# Side-chain recognition in a minibinder for a HamA C-terminal domain

The starting design is a 66-residue minibinder directed at a bacterial anti-bacteriophage protein A/HamA C-terminal domain-containing protein.

Target sequence: MSKDEMMKHPAPLLKVRVSDFEAEPWLVAMCAGYENGEWREDQLIEHAMEWLPEFSLKYSEWSSLGASNAVKLVRKAAKALYNTEKFKNRGEFGELFLHMILRQVFGTIPAICKMHYKDSRNDTVKGFDCVHVVSKETKLELWIGEVKFYKEITSAIRDVVKELYEHIERDYLRDEFVAITNKIDNNWPHAEKLKLLLDENTSLDDIFDSVSIPILLTYDSDVINGHTKVTDDFEAEFESEVRDNWNKFKGKKLPECININLILLPLRSKEDIQKKLHEELQTWN

Starting binder sequence: MERFTARFENGEVFSFTIEEAIEFLIDYRGIDEDDLEDLLGSLNDRDVRLFLRILLIFAFRPLSSQ

Computed backbone of the complex, before any changes:
Amino acid sequence: MSKDEMMKHPAPLLKVRVSDFEAEPWLVAMCAGYENGEWREDQLIEHAMEWLPEFSLKYSEWSSLGASNAVKLVRKAAKALYNTEKFKNRGEFGELFLHMILRQVFGTIPAICKMHYKDSRNDTVKGFDCVHVVSKETKLELWIGEVKFYKEITSAIRDVVKELYEHIERDYLRDEFVAITNKIDNNWPHAEKLKLLLDENTSLDDIFDSVSIPILLTYDSDVINGHTKVTDDFEAEFESEVRDNWNKFKGKKLPECININLILLPLRSKEDIQKKLHEELQTWN
Amino acid sequence: MERFTARFENGEVFSFTIEEAIEFLIDYRGIDEDDLEDLLGSLNDRDVRLFLRILLIFAFRPLSSQ
């Protein structure tokens, strides 16, 4: 880990309330908690904005941050998300939440920036919502994430399972790996290892041994909305709700060829969060 | 003089007024005063505190070159 990679990150806001790595798929569920009788919605929005620059900027931009460009780079990060999501069409912020969660809870390292470039609108990785790696002793694991930032869990599960089957088709995956390889910043420390892993001459079976698909699903939760602080009753109801939704997800016929795992983030209101994030990004333009 | 905090995953907590954060960013981290003034002049106090907190996250990275 270089000194340039020792940048400080904000303290975690989300607390893991359910963690079950013995389950298959494994399950992690987390909660923003409450403050003064209210679910910490505004704090979650501000926390997501604190992750925005890392989410939106290429490694070379992030690593070159200095006094003369800091304000401009933060504004560029906001503009990139705004342009990519096309906020007049009610863009989704699920990818930002997925980035934040993977980084802070799972210690992943982002491999590419999916945000729109002004001069590269045809080079978008289109199938997956994030591309991160986990560095283990002698090799990299590729984490290619999917997210549904939805208010209704049943719809989120239905749609993400449908997309999984579309995205794991072998020709589609090979095309996505080429796109990822073309988007890797040459100055990124893991660039050569990841390019070697995804090389078109590497067997897909070997690649699959090193790939995981974390899935983030949000939904508006009666448990979140029915409480004003974290109590024993809240914790029991939260776990029961989360495990019921995990059972619905598990009950789908999931693809067997690739490691798929579930992250649940129950919300008070997806629509309120979306609206407030949209307003914050417009303020910074 | 209302204060706000920047909290980091290593447990460090820094507390600032808006004026203290601006002075720190300009004087100790060399942020361009004109760039900062241009942006902050258009924001309400909540958005000023949020933007300053984001810049403070950047400001605590080690300087990479002279």
């Amino acid at each position: 880990m270089s000194k340039d990679e020792m940048m400080k990150h904000p303290a975690p806001l989300l607390k893991v309330r359910v963690s079950d790595f013995e389950a298959e798929p494994w399950l992690v569920a987390m909660c923003a908690g409450y403050e003064n009788g209210e679910w910490r919605e505004d704090q979650l929005i501000e926390h997501a904005m604190e992750w925005l620059p890392e989410f939106s900027l290429k490694y070379s931009e992030w690593s070159s941050l200095g006094a003369s460009n800091a304000v401009k780079l933060v504004r560029k990060a906001a503009k990139a998300l705004y342009n990519t999501e096309k906020f007049k069409n009610r863009g989704e912020f699920g990818e930002l939440f997925l980035h934040m969660i993977l980084r802070q809870v799972f210690g992943t390292i982002p491999a590419i920036c999916k945000m729109h470039y002004k001069d590269s609108r045809n080079d978008t990785v289109k199938g997956f919502d994030c591309v991160h790696v986990v560095s283990k002793e002698t090799k990299l694991e590729l984490w290619i994430g999917e997210v549904k930032f939805y208010k209704e869990i049943t719809s989120a599960i239905r749609d993400v399972v449908k997309e999984l089957y579309e995205h794991i088709e072998r020709d589609y995956l090979r095309d996505e790996f080429v796109a990822i390889t073309n988007k890797i910043d040459n100055n990124w420390p893991h660039a050569e290892k990841l390019k070697l892993l995804l090389d078109e001459n590497t067997s897909l079976d070997d690649i699959f041994d090193s790939v995981s698909i974390p899935i983030l699903l949000t939904y508006d939760s009666d448990v979140i909305n029915g409480h004003t602080k974290v109590t024993d009753d809240f914790e029991a109801e939260f776990e029961s709700e989360v495990r019921d939704n995990w059972n619905k997800f598990k009950g789908k016929k999931l693809p067997e060829c690739i490691n798929i795992n579930l992250i649940l983030l129950p919300l008070r209101s997806k629509e309120d969060i979306q609206k407030k994030l949209h307003e914050e990004l417009q303020t910074w333009n | 003089m209302e204060r706000f905090t920047a909290r980091f995953e290593n447990g460090e907590v820094f507390s600032f007024t808006i004026e203290e954060a601006i002075e720190f960013l300009i004087d100790y981290r060399g942020i361009d005063e004109d760039d900062l003034e241009d942006l902050l002049g258009s924001l309400n106090d909540r958005d000023v505190r949020l933007f300053l907190r984001i810049l403070l996250i950047f400001a605590f990275r080690p300087l990479s070159s002279q």

The binder lays its third helix across the target. Its L50, F51, I54, L55 and F58 meet a largely hydrophobic surface that includes target M49, P53, W62, V71, V74 and W284, while its R46 and R53 pair with target glutamates. Alongside, the second helix rests against target V71 and R75. The first strand and the following loop make backbone hydrogen bonds with target A11 and H9.

All structures and binding effects described here come from computational prediction, not from measurement at the bench. Each trial is compared with the parent sequence, meaning the best design up to that point.

## 1. D32->N

With D32->N, the modelled interface is essentially unchanged. Binder position 32 lies in a loop and only grazes target A67, whether it carries a carboxylate or an amide. The charge has no partner on the target, which probably explains why removing it matters so little. The starting design remains the parent sequence.

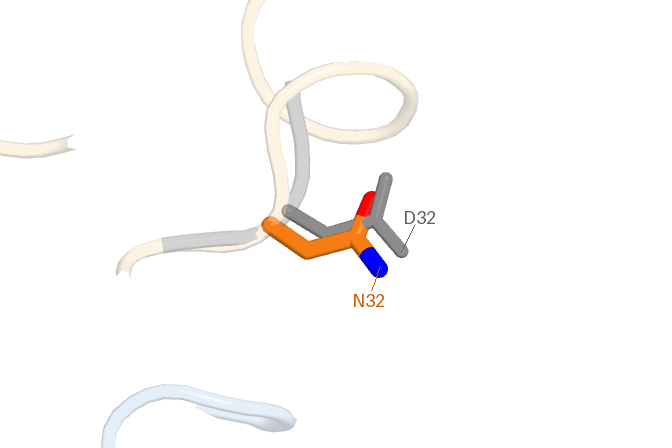
The D32->N site, with no target residue near enough to draw; close-ups show the old side chain in gray, the new one in orange and target residues in blue. Each close-up shows one of several predicted models, with close polar atoms joined by dashes; some don't hold up in repeat predictions, and the text doesn't count them.

## 2. F51->I/R61->K

The pair F51->I/R61->K makes a poorer predicted binder. In the parent sequence, F51 in the third helix lies against target V71, V74, R75 and W284. R61, in the loop beyond, hydrogen-bonds to the backbone of target S63 and L65.

The variant has no reliable pose, so its contacts cannot be read. Isoleucine covers less surface than phenylalanine, and lysine offers fewer hydrogen-bond donors than arginine, but this trial cannot separate the two effects. The pair is set aside.

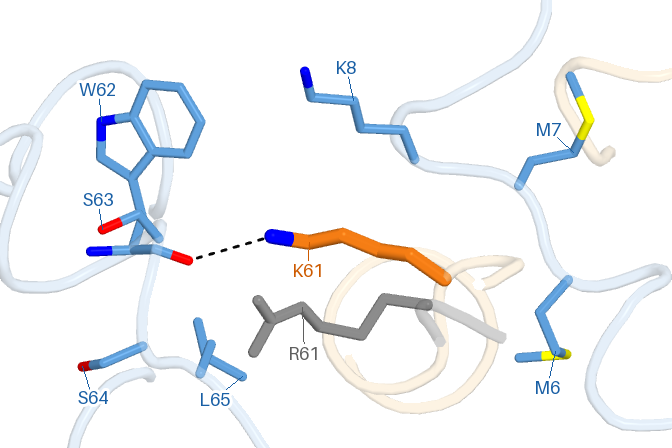
R61->K, shown with target M6, M7, K8, W62, S63, S64 and L65.

## 3. E12->D

E12->D scores about level with the parent sequence. This residue in the binder's second strand forms a salt bridge with target K8 both before and after the mutation. The flexible lysine can presumably accommodate a carboxylate held one methylene shorter. Glutamate is retained.

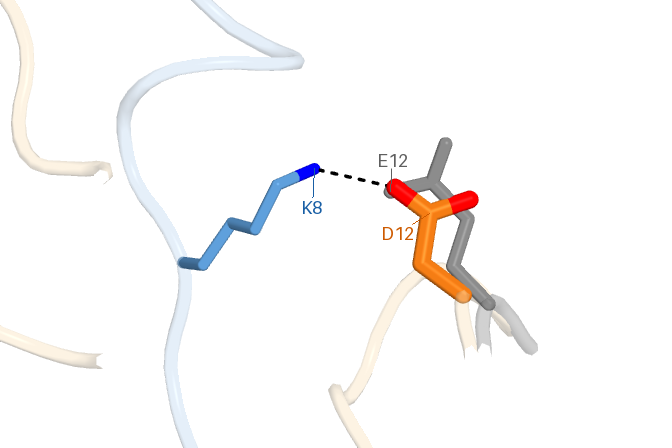
E12->D beside target K8.

## 4. F58->V

The modelled interface improves with F58->V. Near the end of the binder's third helix, phenylalanine contacts target P53, W62, L65 and V74, whereas valine keeps only P53 and W62.

The contacts alone do not explain the gain. One possibility is that the ring is too bulky for this spot, and that a compact hydrophobic group lets the helix settle more comfortably. V58 enters the parent sequence.

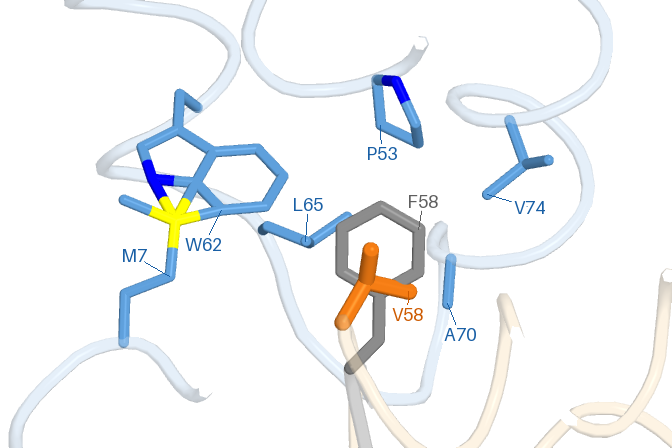
F58->V among target M7, P53, W62, L65, A70 and V74.

## 5. S65->M

After S65->M, predicted binding is much as before. Position 65 is in the binder's C-terminal tail, where neither residue makes a lasting contact with the target. Added hydrophobic surface is unlikely to help when it has nothing to lie against. Serine stays.

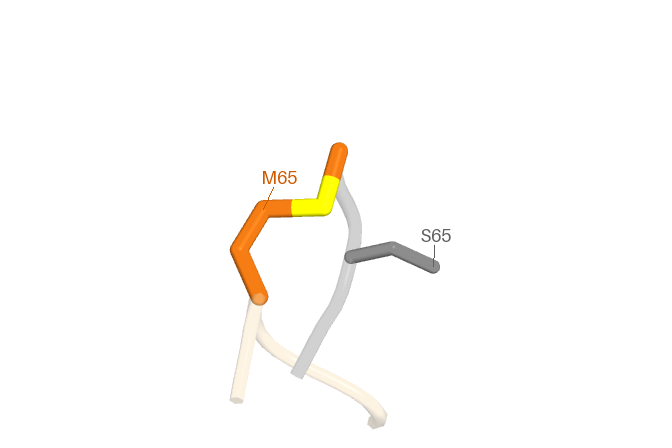
The S65->M site, with no target residue close enough to appear.

## 6. I57->Y

I57->Y yields a better predicted binder. From the third helix, isoleucine touches target H9, P10 and E50. Tyrosine keeps all three and also packs against target K8, with which it gains a backbone-to-backbone hydrogen bond.

That bond does not involve the tyrosine hydroxyl. More likely, the broad ring helps seat the target's N-terminal loop so that the two main chains can meet. Elsewhere, binder F51 picks up contact with target R75, while binder D38 loses its salt bridge to R75 and binder L55 leaves target A70. Y57 is carried forward.

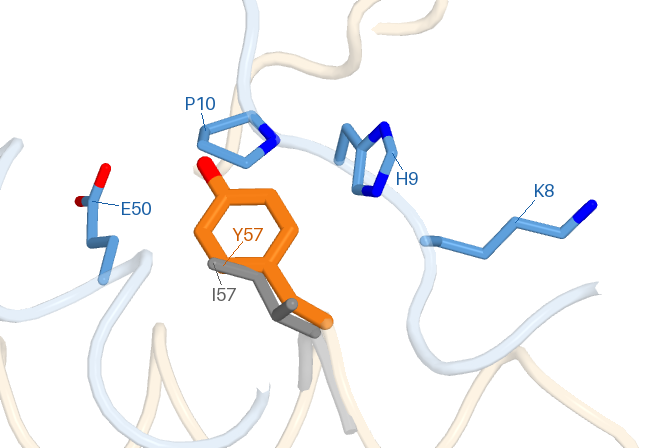
I57->Y with target K8, H9, P10 and E50.

## 7. G30->A/R53->Q

With G30->A/R53->Q, the modelled interface deteriorates sharply. Binder G30 is a loop residue that just brushes target A67, while R53, in the third helix, forms salt bridges with target E46 and E50. The variant cannot be placed on the target with confidence.

Neutral glutamine cannot reproduce those ion pairs, which makes it a plausible cause. However, alanine may also strain a loop that relies on glycine's backbone freedom. Neither mutation is tested alone, and neither is kept.

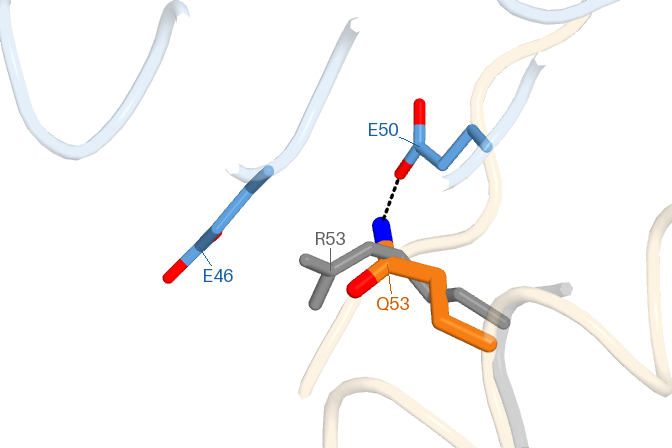
R53->Q next to target E46 and E50.

## 8. L39->F/F51->I

The combination L39->F/F51->I is superior by the score. In the binder's second helix, L39 touches only target R75, but phenylalanine there reaches V71, V74, R75 and W284. These are exactly the residues that binder F51 covers in the parent sequence. The new I51 keeps only W284, so the aromatic ring in effect passes from one helix to the other. Binder D38 also recovers its salt bridge with target R75, and binder D47 loses contact with target T283.

F51->I also appears in the poorer variant of trial 2, with a different partner and an earlier parent sequence. A reasonable inference is that this patch favors a ring, and that the smaller I51 suits it once F39 supplies one. The credit belongs to the pair, and both mutations are adopted.

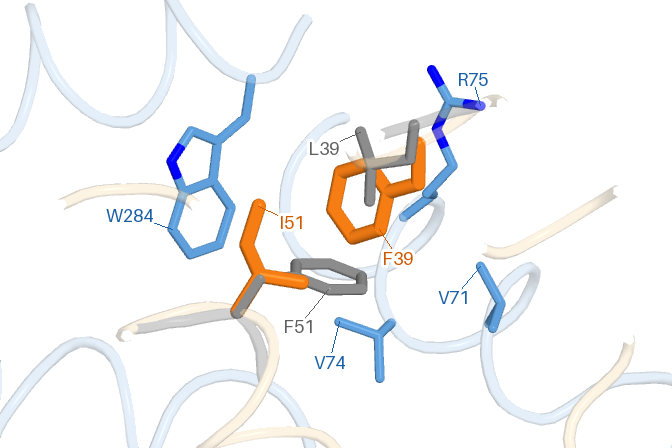
L39->F/F51->I against target V71, V74, R75 and W284.

## 9. I31->V/P62->M

I31->V/P62->M is inferior by the score. Binder I31, in a loop, lightly touches target A67, A70 and V71, while valine packs on A67 alone. In the binder's tail, P62 has no stable contact, and methionine reaches target G66 and A67.

Meanwhile, binder Y57 loses both its backbone hydrogen bond and its packing with target K8. The new peripheral contacts may not make up for that loss, though it cannot be traced to either mutation individually. The parent sequence stands.

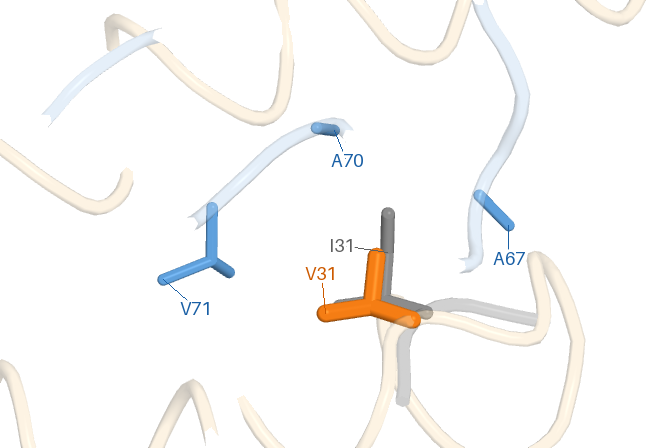
I31->V near target A67, A70 and V71.

## 10. L43->W

L43->W gives a far poorer predicted binder. Leucine, in the loop between the binder's second and third helices, rests on target T283. Tryptophan keeps that contact and adds W284, but binder D35 no longer packs on target K72, and binder R46 loses its salt bridge with target E46.

Target W284 already meets several binder side chains, so a large indole may crowd the area and disturb contacts farther away. Leucine is kept.

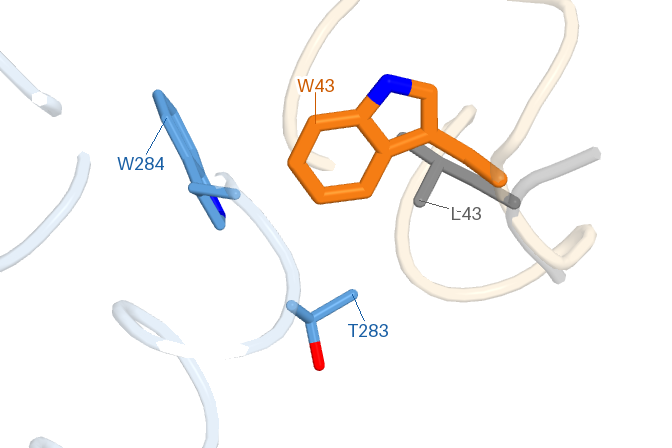
L43->W alongside target T283 and W284.

## 11. R29->L/I54->V

The modelled interface deteriorates under R29->L/I54->V. Position 29, in the binder's first helix, only skims target A67 with either side chain. I54 sits centrally in the third helix, against target M49, E50, P53, V74 and W284, and the shorter valine no longer reaches M49.

Binder D47 and V58 gain contacts with target T283 and V74, respectively. Against this, binder E9 loses a hydrogen bond to target H9, D35 loses its packing on target K72, and D38 loses its salt bridge with target R75. Underfilling at position 54 is a plausible explanation, but an effect of R29->L cannot be excluded. Both mutations are dropped.

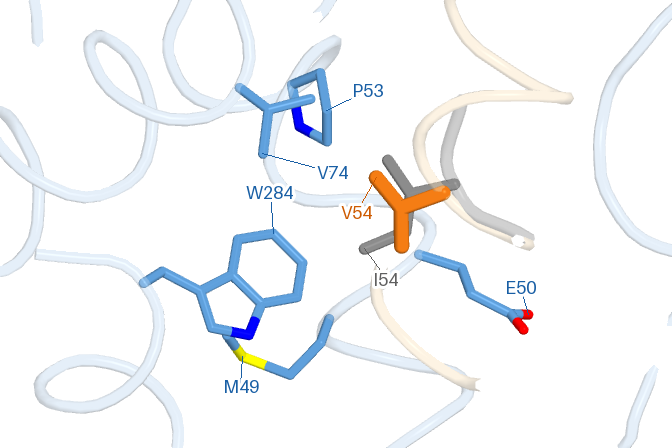
I54->V surrounded by target M49, E50, P53, V74 and W284.

## 12. D38->W

By the score, D38->W is inferior to the parent sequence. Aspartate in the binder's second helix forms a salt bridge with target R75, and tryptophan merely packs against the same residue. An indole can interact favorably with arginine, but here it appears to be a poor exchange for the opposite charge. D38 remains.

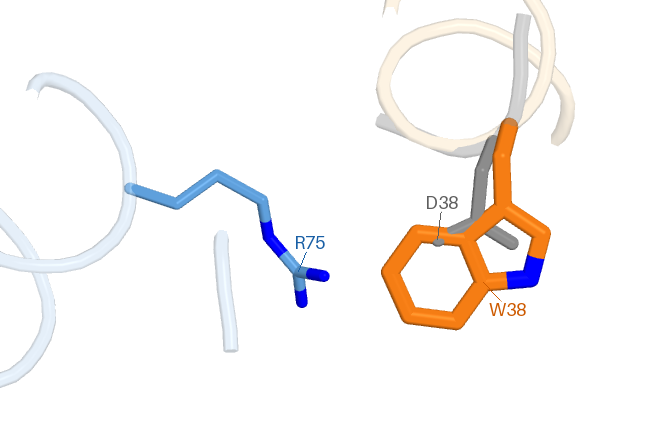
D38->W beside target R75.

## 13. E9->A

On E9->A, the modelled interface deteriorates severely. Binder E9, in the loop after the first strand, engages target H9 through a backbone-to-backbone hydrogen bond, a further hydrogen bond and packing. Alanine preserves only the backbone bond.

The pose also shifts. Binder D35 loses its packing and salt bridge with target K72, and binder L36 leaves target V71. The glutamate side chain therefore seems to help hold the whole binder in position, and it is retained.

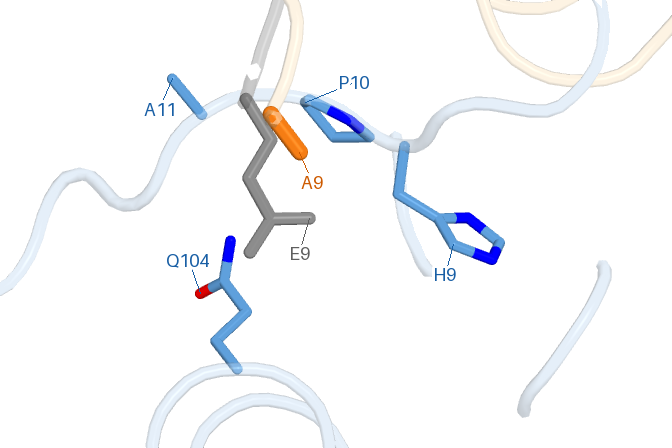
E9->A with target H9, P10, A11 and Q104.

## 14. L36->W/R46->P

The double mutant L36->W/R46->P is a much poorer predicted binder. In the parent sequence, L36 in the second helix packs on target V71, and R46 in the third helix forms salt bridges with target E46 and E280. No dependable pose emerges for the variant.

Proline removes the positive charge and restricts the backbone, while tryptophan may be too large for the space beside V71. Either or both could be responsible, and neither is adopted.

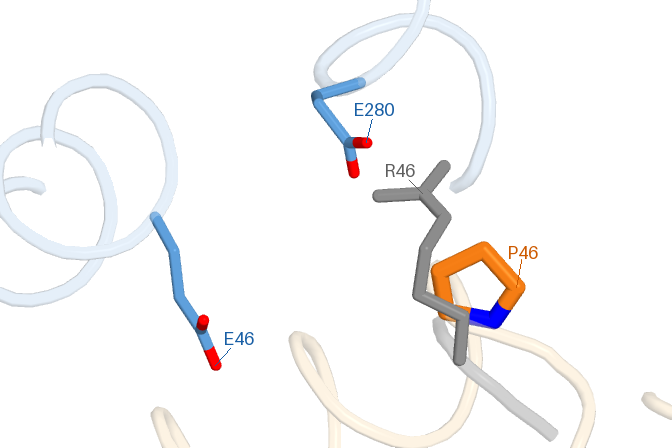
R46->P near target E46 and E280.

## The resulting design

The best design is the one from trial 8, which carries L39->F/F51->I/I57->Y/F58->V. It is a far better predicted binder than the starting design, and its interface is modelled with confidence.

Final binder sequence: MERFTARFENGEVFSFTIEEAIEFLIDYRGIDEDDLEDFLGSLNDRDVRLILRILLYVAFRPLSSQ

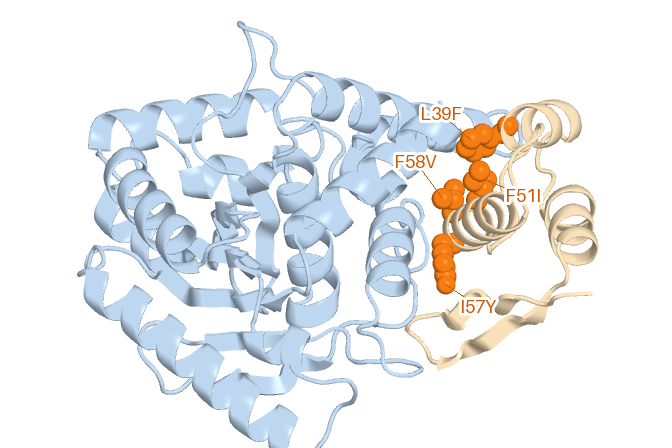
The final complex, with the target in pale blue, the binder in pale orange and the side chains that differ from the start as orange spheres.

## What this target wants from a binder

The predictions favor a hydrophobic core with carefully sized side chains. Binder L50, I54 and L55 cover the surface running from target M49 to V71 and W284. The patch formed by target V71, V74, R75 and W284 suits an aromatic ring, best supplied here by F39 together with the smaller I51. Position 58 does better with valine than phenylalanine against target P53 and W62, while position 57 does better with tyrosine than isoleucine along target K8 to P10.

Around that core, the models favor keeping binder E9 against target H9 and an acidic residue at position 38 opposite target R75. Binder R46 and R53 complement target E46, E50 and E280, although their importance is inferred only from contacts and double mutants.

The predictions argue against tryptophan at binder positions 38 and 43, and against cutting E9 back to alanine. More tentatively, they discourage shortening I54 or neutralizing R46 or R53. The substitutions tried at binder positions 12, 32 and 65 make little predicted difference.